The target is a helix-turn-helix transcriptional regulator from Actinomycetes. The site of interest combines a helical surface with neighbouring strands and the loop that joins them, and it mixes hydrophobic side chains with charged ones.

Target sequence: MARATAPRKHSARPAPPRKRRYRERSGLTAALDVVGERWTLLLVRELLRAPRRYGELLEALPGIGTNLLVNRVRDLEAAGVLRRVLAPSPQSAVVYELTDRGRTLGPAVDALEAWGDASIDR

The binder is an antibody Fv, and its starting sequence is: VH: QVQLQESGAGLVKPSETLSLTCGVAGGLSSDYVWSWIRQPPGKGLEWIGEIWYSGRTNYNPSLKSRVTISVDTSKSQFSLKLSSVTAADTAVYYCARINRYKPPIGAFPYWGQGTLVTVSS VL: DIQMTQSPSILSASVGDRVTITCRASQSILMDLAWYQQKPGKAPTLVIYDAYNLQSGVPSRFSGTESGTEFTLTISSLQPDDFATYYCQQYISAPWTFGQGTKLEIK

Predicted structure:
Amino acid sequence: MARATAPRKHSARPAPPRKRRYRERSGLTAALDVVGERWTLLLVRELLRAPRRYGELLEALPGIGTNLLVNRVRDLEAAGVLRRVLAPSPQSAVVYELTDRGRTLGPAVDALEAWGDASIDR
Amino acid sequence: QVQLQESGAGLVKPSETLSLTCGVAGGLSSDYVWSWIRQPPGKGLEWIGEIWYSGRTNYNPSLKSRVTISVDTSKSQFSLKLSSVTAADTAVYYCARINRYKPPIGAFPYWGQGTLVTVSS
Amino acid sequence: DIQMTQSPSILSASVGDRVTITCRASQSILMDLAWYQQKPGKAPTLVIYDAYNLQSGVPSRFSGTESGTEFTLTISSLQPDDFATYYCQQYISAPWTFGQGTKLEIK
């Protein structure tokens, strides 16, 4: 017998271009719409180092919940920042890698890291 | 049209080698990974293994000692050999394809029609 | 190896019903899950990929969801053509593994 259930909230499809959340309309707010969520720039930094399998992403981002990781990957993929590719070794797996556009975030990530390093009282 | 077509003997004796070929209409390319998947009658699907354009293979650990998959790029085909077969190897054998770069990545949008191989004494 | 467990094994329903089939992964697979439909004597056909995306040519009454390691396939208004066995498949890493199947029987 089929189970009658209320429809689950559907969030599975890539969203259309993200609604602006900031009243300000600038290059900075456009960037924050893509990378301004918690964990997102750490994920980008890991992918700047190498394409990563799922297990490698979890190891590199300790404490991230799997639902949150799914959301960050989905959002970055929809924004054209990362893509998935099938890689052969050590066993076949989906790997996550930056697109050419995603790689252009490198200097921004480096600048934020340098700023953070300089701000830390040693 | 038909992109993948299995061929080979439908009856194999116990202890012998099952041998199948998959013809790939439109040719082979490095954009794809080709798999063999089987289904015993009335049962579920089991991935056997895959081959890459380069000739690199990955096999299901459950079958690894008995499986050889090879590719012939000049004939646009890839093949399966499964050695030392028993009645448990009776199944419909499918060839299938994954795209490495374009969605769906890792899922199988294209399957051959399948061919039944019966292992019988 | 990542185990995929489907429920129910057999589901009986009438034309017009809303039905839901569930697939659970033994570990996190992100959204790297596909659903296949298989009719007797035929090869499986891809219905849903990436947990929620309809494959080309699949009717909009099919949809998929994910939450953690639990994935669902829903048919919003069952049609006679939907009688089949359904399989989920994970593709985060090899070996690629399938659920054991759910046979959808139309009353």

Numbering runs sequentially along each chain rather than by an antibody scheme. Binder residues are marked VH or VL, and unmarked ones belong to the target. All the structures and effects described here are computational predictions, judged at the binding interface, and none is measured.

In the starting model, VH covers the target strand from Arg84 to Ala87 and the adjoining Pro88. VL CDR1 and CDR2 face the helical residues Tyr54, Val70, Val73 and Arg74, and also reach Arg84. VL CDR3 runs along Gln91 to Val94. Each candidate is compared with the parent sequence, meaning the best design so far.

The first candidate changes VH Trp52 to Phe and VH Arg56 to His, both in CDR2, and is predicted to bind more weakly. In the parent, the tryptophan lies against target Leu86, Ala87 and Pro88, and the arginine also touches Pro88. Both replacements are smaller and may cover this stretch less well, but the candidate cannot be placed reliably on the target, so its contacts are unknown. Neither change is kept.

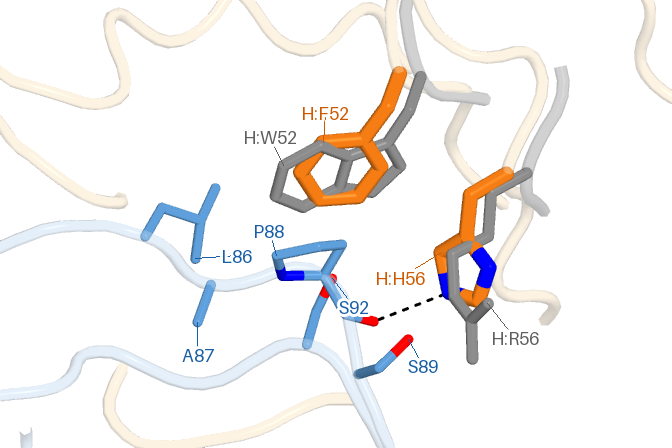
VH Trp52 to Phe and VH Arg56 to His near target Leu86, Ala87 and Pro88, with old side chains in gray, new ones in orange and target residues in blue. Dashes in these pictures mark polar contacts in a single prediction; the text follows the consensus of the predictions, so the two can differ.

Changing VH Trp52 to Ser makes predicted affinity fall sharply. Serine offers a small polar group where the broad indole ring spanned Leu86 to Pro88. No dependable model of the complex results, although loss of hydrophobic cover is a likely cause. The parent sequence stands.

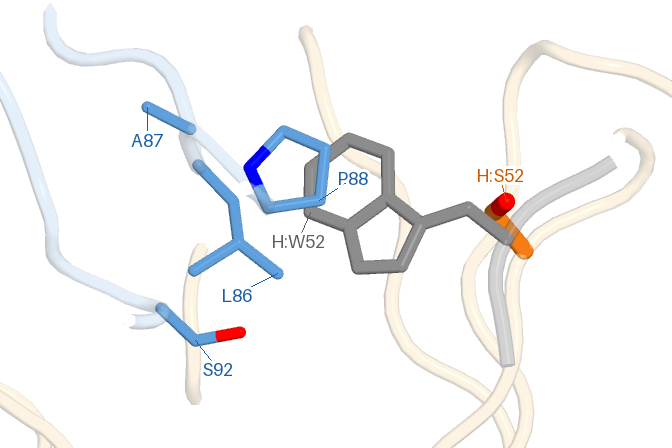
VH Trp52 to Ser, with target Leu86, Ala87, Pro88 and Ser92.

VH Trp52 to Phe, now on its own, scores far below the parent and is dropped. Again the binding geometry is uncertain. Phenylalanine is aromatic and hydrophobic, so the result suggests that the position needs the particular size or shape of tryptophan. The penalty is milder when VH His56 accompanies it, for reasons the models do not reveal.

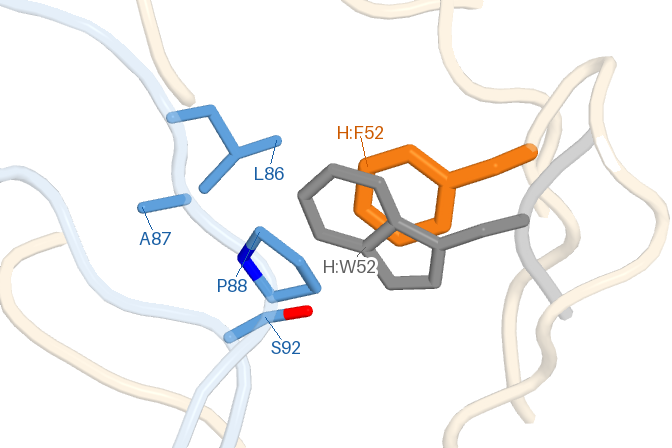
VH Trp52 to Phe, with target Leu86, Ala87, Pro88 and Ser92.

The next candidate pairs VH Val33 to Glu in CDR1 with VL Asn53 to Asp in CDR2, and the predicted effect is strongly negative. The valine rests on target Leu86, while the asparagine has no consistent partner on the target. A carboxylate pressed against leucine would give up water without gaining a countercharge, which makes the VH change the natural suspect. With two changes and no trustworthy structure, that remains an inference. Both are discarded.

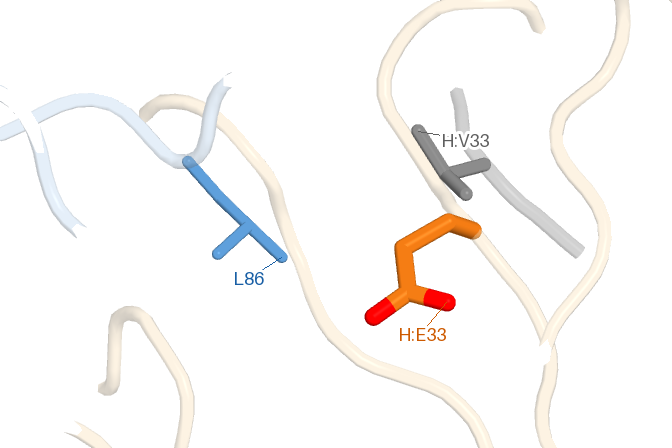
VH Val33 to Glu beside target Leu86.

With VL Tyr52 to Arg, in CDR2, predicted affinity rises greatly. The tyrosine lies against target Arg74 and hydrogen bonds to it. The arginine keeps the packing but loses that bond and brings two positive charges close together, so the local contacts do not explain the gain. Elsewhere, VL Asp50 gains a backbone hydrogen bond to Arg74 and VH Arg56 reaches Ser89, while VL Ala94 loses its bond to Gln91. The interface may be settling a little differently as a whole. This candidate becomes the parent sequence.

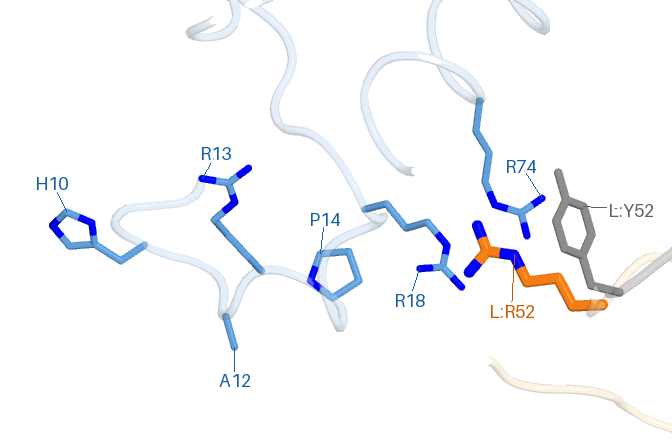
VL Tyr52 to Arg, with target Arg74 and residues near the target's N terminus, including His10, Arg13 and Arg18.

At the same position, VL Arg52 to Ser is expected to hurt. Serine removes the close pairing of like charges, yet it hardly reaches Arg74. A long side chain therefore seems useful here, although reach cannot be the whole story, since tyrosine also touches Arg74. VL Arg52 stays.

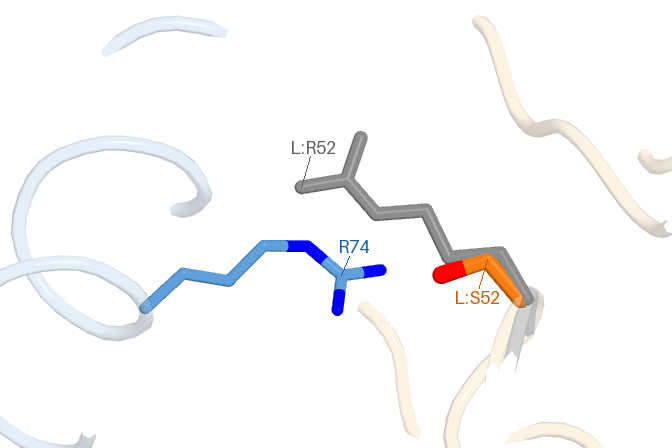
VL Arg52 to Ser near target Arg74, with the old binder superimposed on the new pose.

Combining VL Asp50 to Pro in CDR2 with VL Pro95 to His in CDR3 gives a candidate predicted to bind much more weakly. In the parent, the aspartate sits near the like-charged Glu77, but it forms a salt bridge with Arg84 and a backbone hydrogen bond to Arg74. VL Pro95 only grazes Gln91. The candidate yields no reliable complex. It necessarily lacks that salt bridge, and adding or removing a proline can reshape a loop, so either change could be responsible. Neither is carried forward.

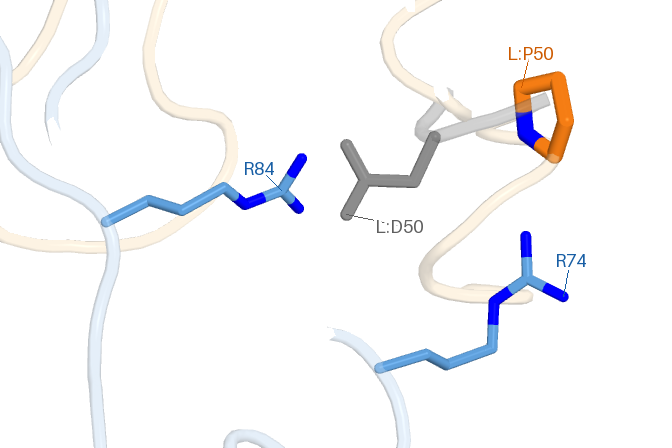
VL Asp50 to Pro, with target Arg74 and Arg84.

The single change VL Pro95 to Arg scores far below the parent. The proline's contact with Gln91 is marginal and the arginine makes no lasting contact, so direct interactions do not account for the drop. More plausibly, proline holds CDR3 in the shape that lets VL Ile92 and VL Ala94 pair with the target backbone. The proline is retained.

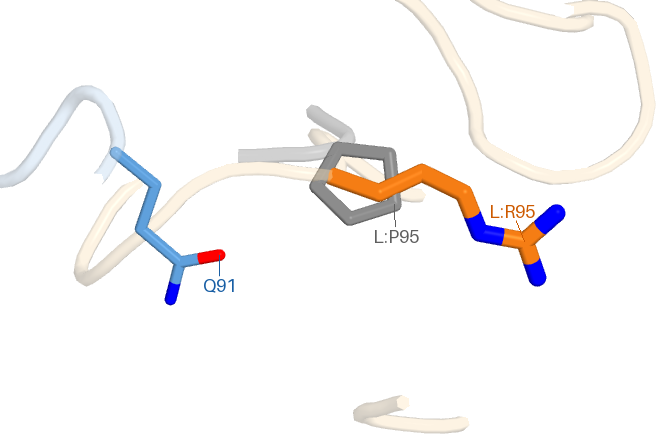
VL Pro95 to Arg near target Gln91.

For VL Leu30 to Tyr, in CDR1, the predicted effect is negative. Leucine sits in a hydrophobic patch formed by Tyr54, Leu69, Val70 and Tyr96. Tyrosine gives up Leu69, extends to Val73 and Arg84, and hydrogen bonds to Glu77 and the backbone of Arg74. Meanwhile VL Met31 loses its packing against Val73 and Arg84, and VL Asp50 loses its bond to Arg74. The larger ring appears to gain contacts at its neighbours' expense, and the parent is unchanged.

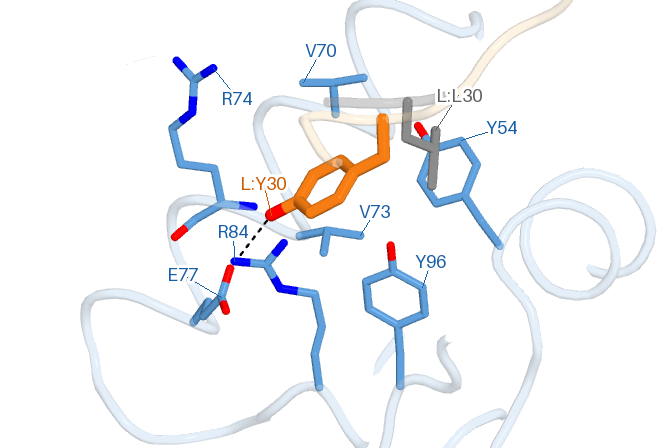
VL Leu30 to Tyr among target Tyr54, Val70, Val73, Arg74, Glu77, Arg84 and Tyr96.

In the same loop, VL Ser28 to Tyr leaves predicted affinity about level. Serine touches target Tyr54, whereas the new ring lies against Thr66, and VH Arg56 loses its contact with Ser89. One peripheral contact seems to substitute for another, and the change is not adopted.

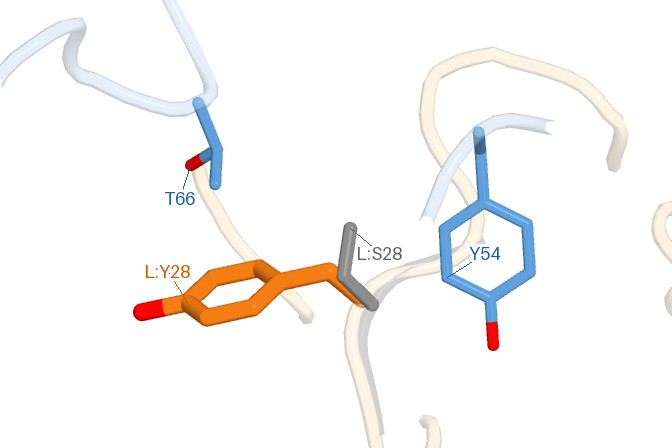
VL Ser28 to Tyr, with target Tyr54 and Thr66.

The candidate carrying VL Asp32 to Glu, also in CDR1, is predicted to bind more tightly. Both acids form a salt bridge with Arg84 and a hydrogen bond to Tyr96, but glutamate also packs against Arg84 and Val94. Its extra methylene probably fills space while preserving the polar pairing. Nearby, VL Met31 loses contact with Arg84, and VL Asp50 is no longer close to Glu77, which may ease repulsion. This is the new parent sequence.

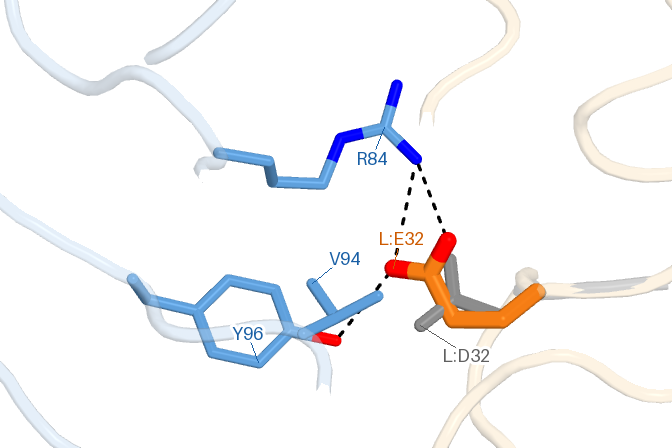
VL Asp32 to Glu, with target Arg84, Val94 and Tyr96.

Together, VH Ile105 to Val in CDR3 and VL Met31 to Tyr in CDR1 score about the same as the parent. Valine keeps the isoleucine's contacts with Arg84, Val85 and Leu86. Methionine touches Val73 and Arg74, and tyrosine adds Val70, Arg84 and a hydrogen bond to Glu77. The added contacts bring no clear net benefit. Partly burying the hydroxyl may carry a cost, or the smaller valine may offset a gain. Both changes are left behind.

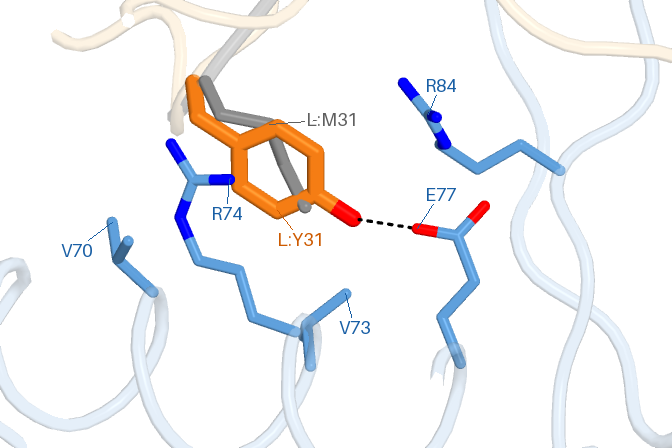
VL Met31 to Tyr, with target Val70, Val73, Arg74, Glu77 and Arg84.

The predicted effect of VH Asn58 to Ser, in CDR2, is neutral. Asparagine hydrogen bonds to Ser92 and the backbone of Pro88. The shorter serine only brushes Ser92, and VH Arg56 loses its contact with Ser89. These hydrogen bonds may be worth little because water can replace them. The parent keeps its asparagine.

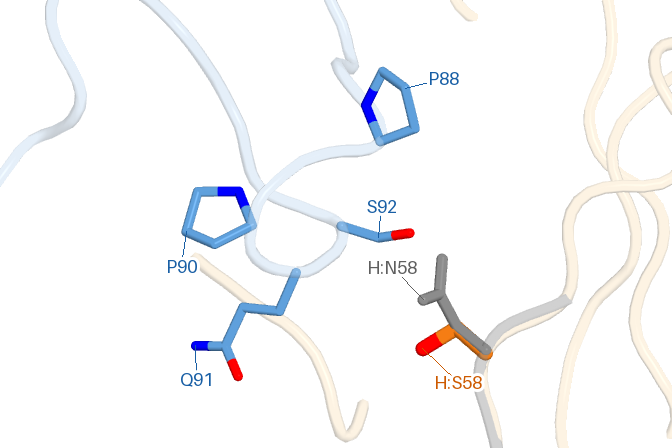
VH Asn58 to Ser beside target Pro88, Pro90, Gln91 and Ser92.

Changing VH Arg56 to Ile along with VL Met31 to Phe is expected to help. Isoleucine gives up the arginine's hydrogen bonds to the backbone of Pro88 and Pro90 and its contact with Ser89, but it still rests on Pro88, a suitable partner for a nonpolar side chain. Phenylalanine keeps Val73 and Arg74 and adds Val70 and Arg84, much as tyrosine does, but with no hydroxyl to accommodate. VH Ile105 loses its contact with Val85. Better hydrophobic matching is a reasonable reading, though neither change can be credited separately. Both are kept.

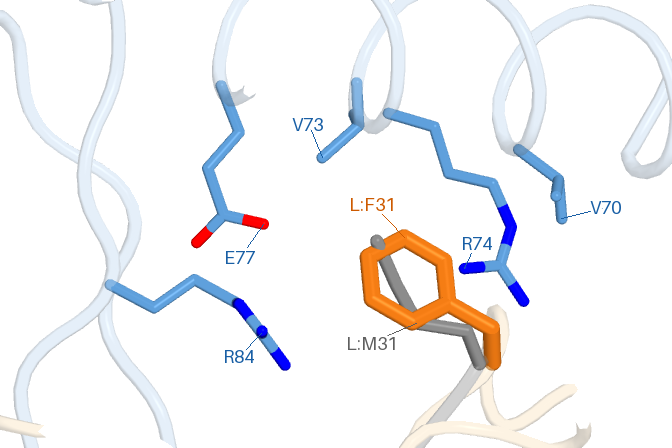
VL Met31 to Phe, with target Val70, Val73, Arg74, Glu77 and Arg84.

This last candidate is the best overall and is predicted to bind far more tightly than the start. It carries VH Arg56 to Ile, VL Met31 to Phe, VL Asp32 to Glu and VL Tyr52 to Arg, and its interface is modelled with confidence.

Final sequence: VH: QVQLQESGAGLVKPSETLSLTCGVAGGLSSDYVWSWIRQPPGKGLEWIGEIWYSGITNYNPSLKSRVTISVDTSKSQFSLKLSSVTAADTAVYYCARINRYKPPIGAFPYWGQGTLVTVSS VL: DIQMTQSPSILSASVGDRVTITCRASQSILFELAWYQQKPGKAPTLVIYDARNLQSGVPSRFSGTESGTEFTLTISSLQPDDFATYYCQQYISAPWTFGQGTKLEIK

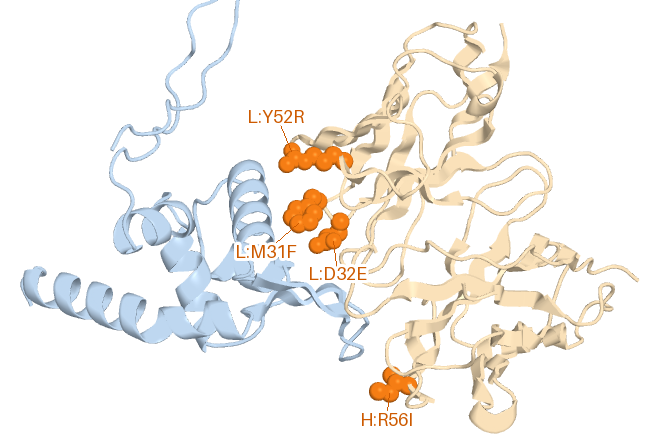
The whole final complex, with the target in pale blue, the binder in pale orange and the side chains that differ from the start as orange spheres.

Against this target, the predictions favor nonpolar cover over Leu86 to Pro88. Tryptophan at VH 52 is central, supported by an aliphatic side chain at VH 105 and by VL Trp96. On the helical surface they favor leucine at VL 30, and phenylalanine at VL 31 when it comes with isoleucine at VH 56 over Pro88. Target Arg84 is met by acids at VL 32 and VL 50, with glutamate preferred at VL 32. Beside Arg74, which forms a salt bridge with VL Glu66 in the final model, arginine at VL 52 scores above tyrosine and serine despite its charge. VL CDR3 pairs with the backbone of Ser92 and Val94, probably helped by VL Pro95.

The predictions disfavor shrinking VH Trp52, enlarging VL Leu30 to tyrosine and replacing VL Pro95. An acid at VH 33 and a proline at VL 50 also look risky, although each appears only alongside another change. VL 28 and VH 58 tolerate the substitutions tried, with no predicted gain.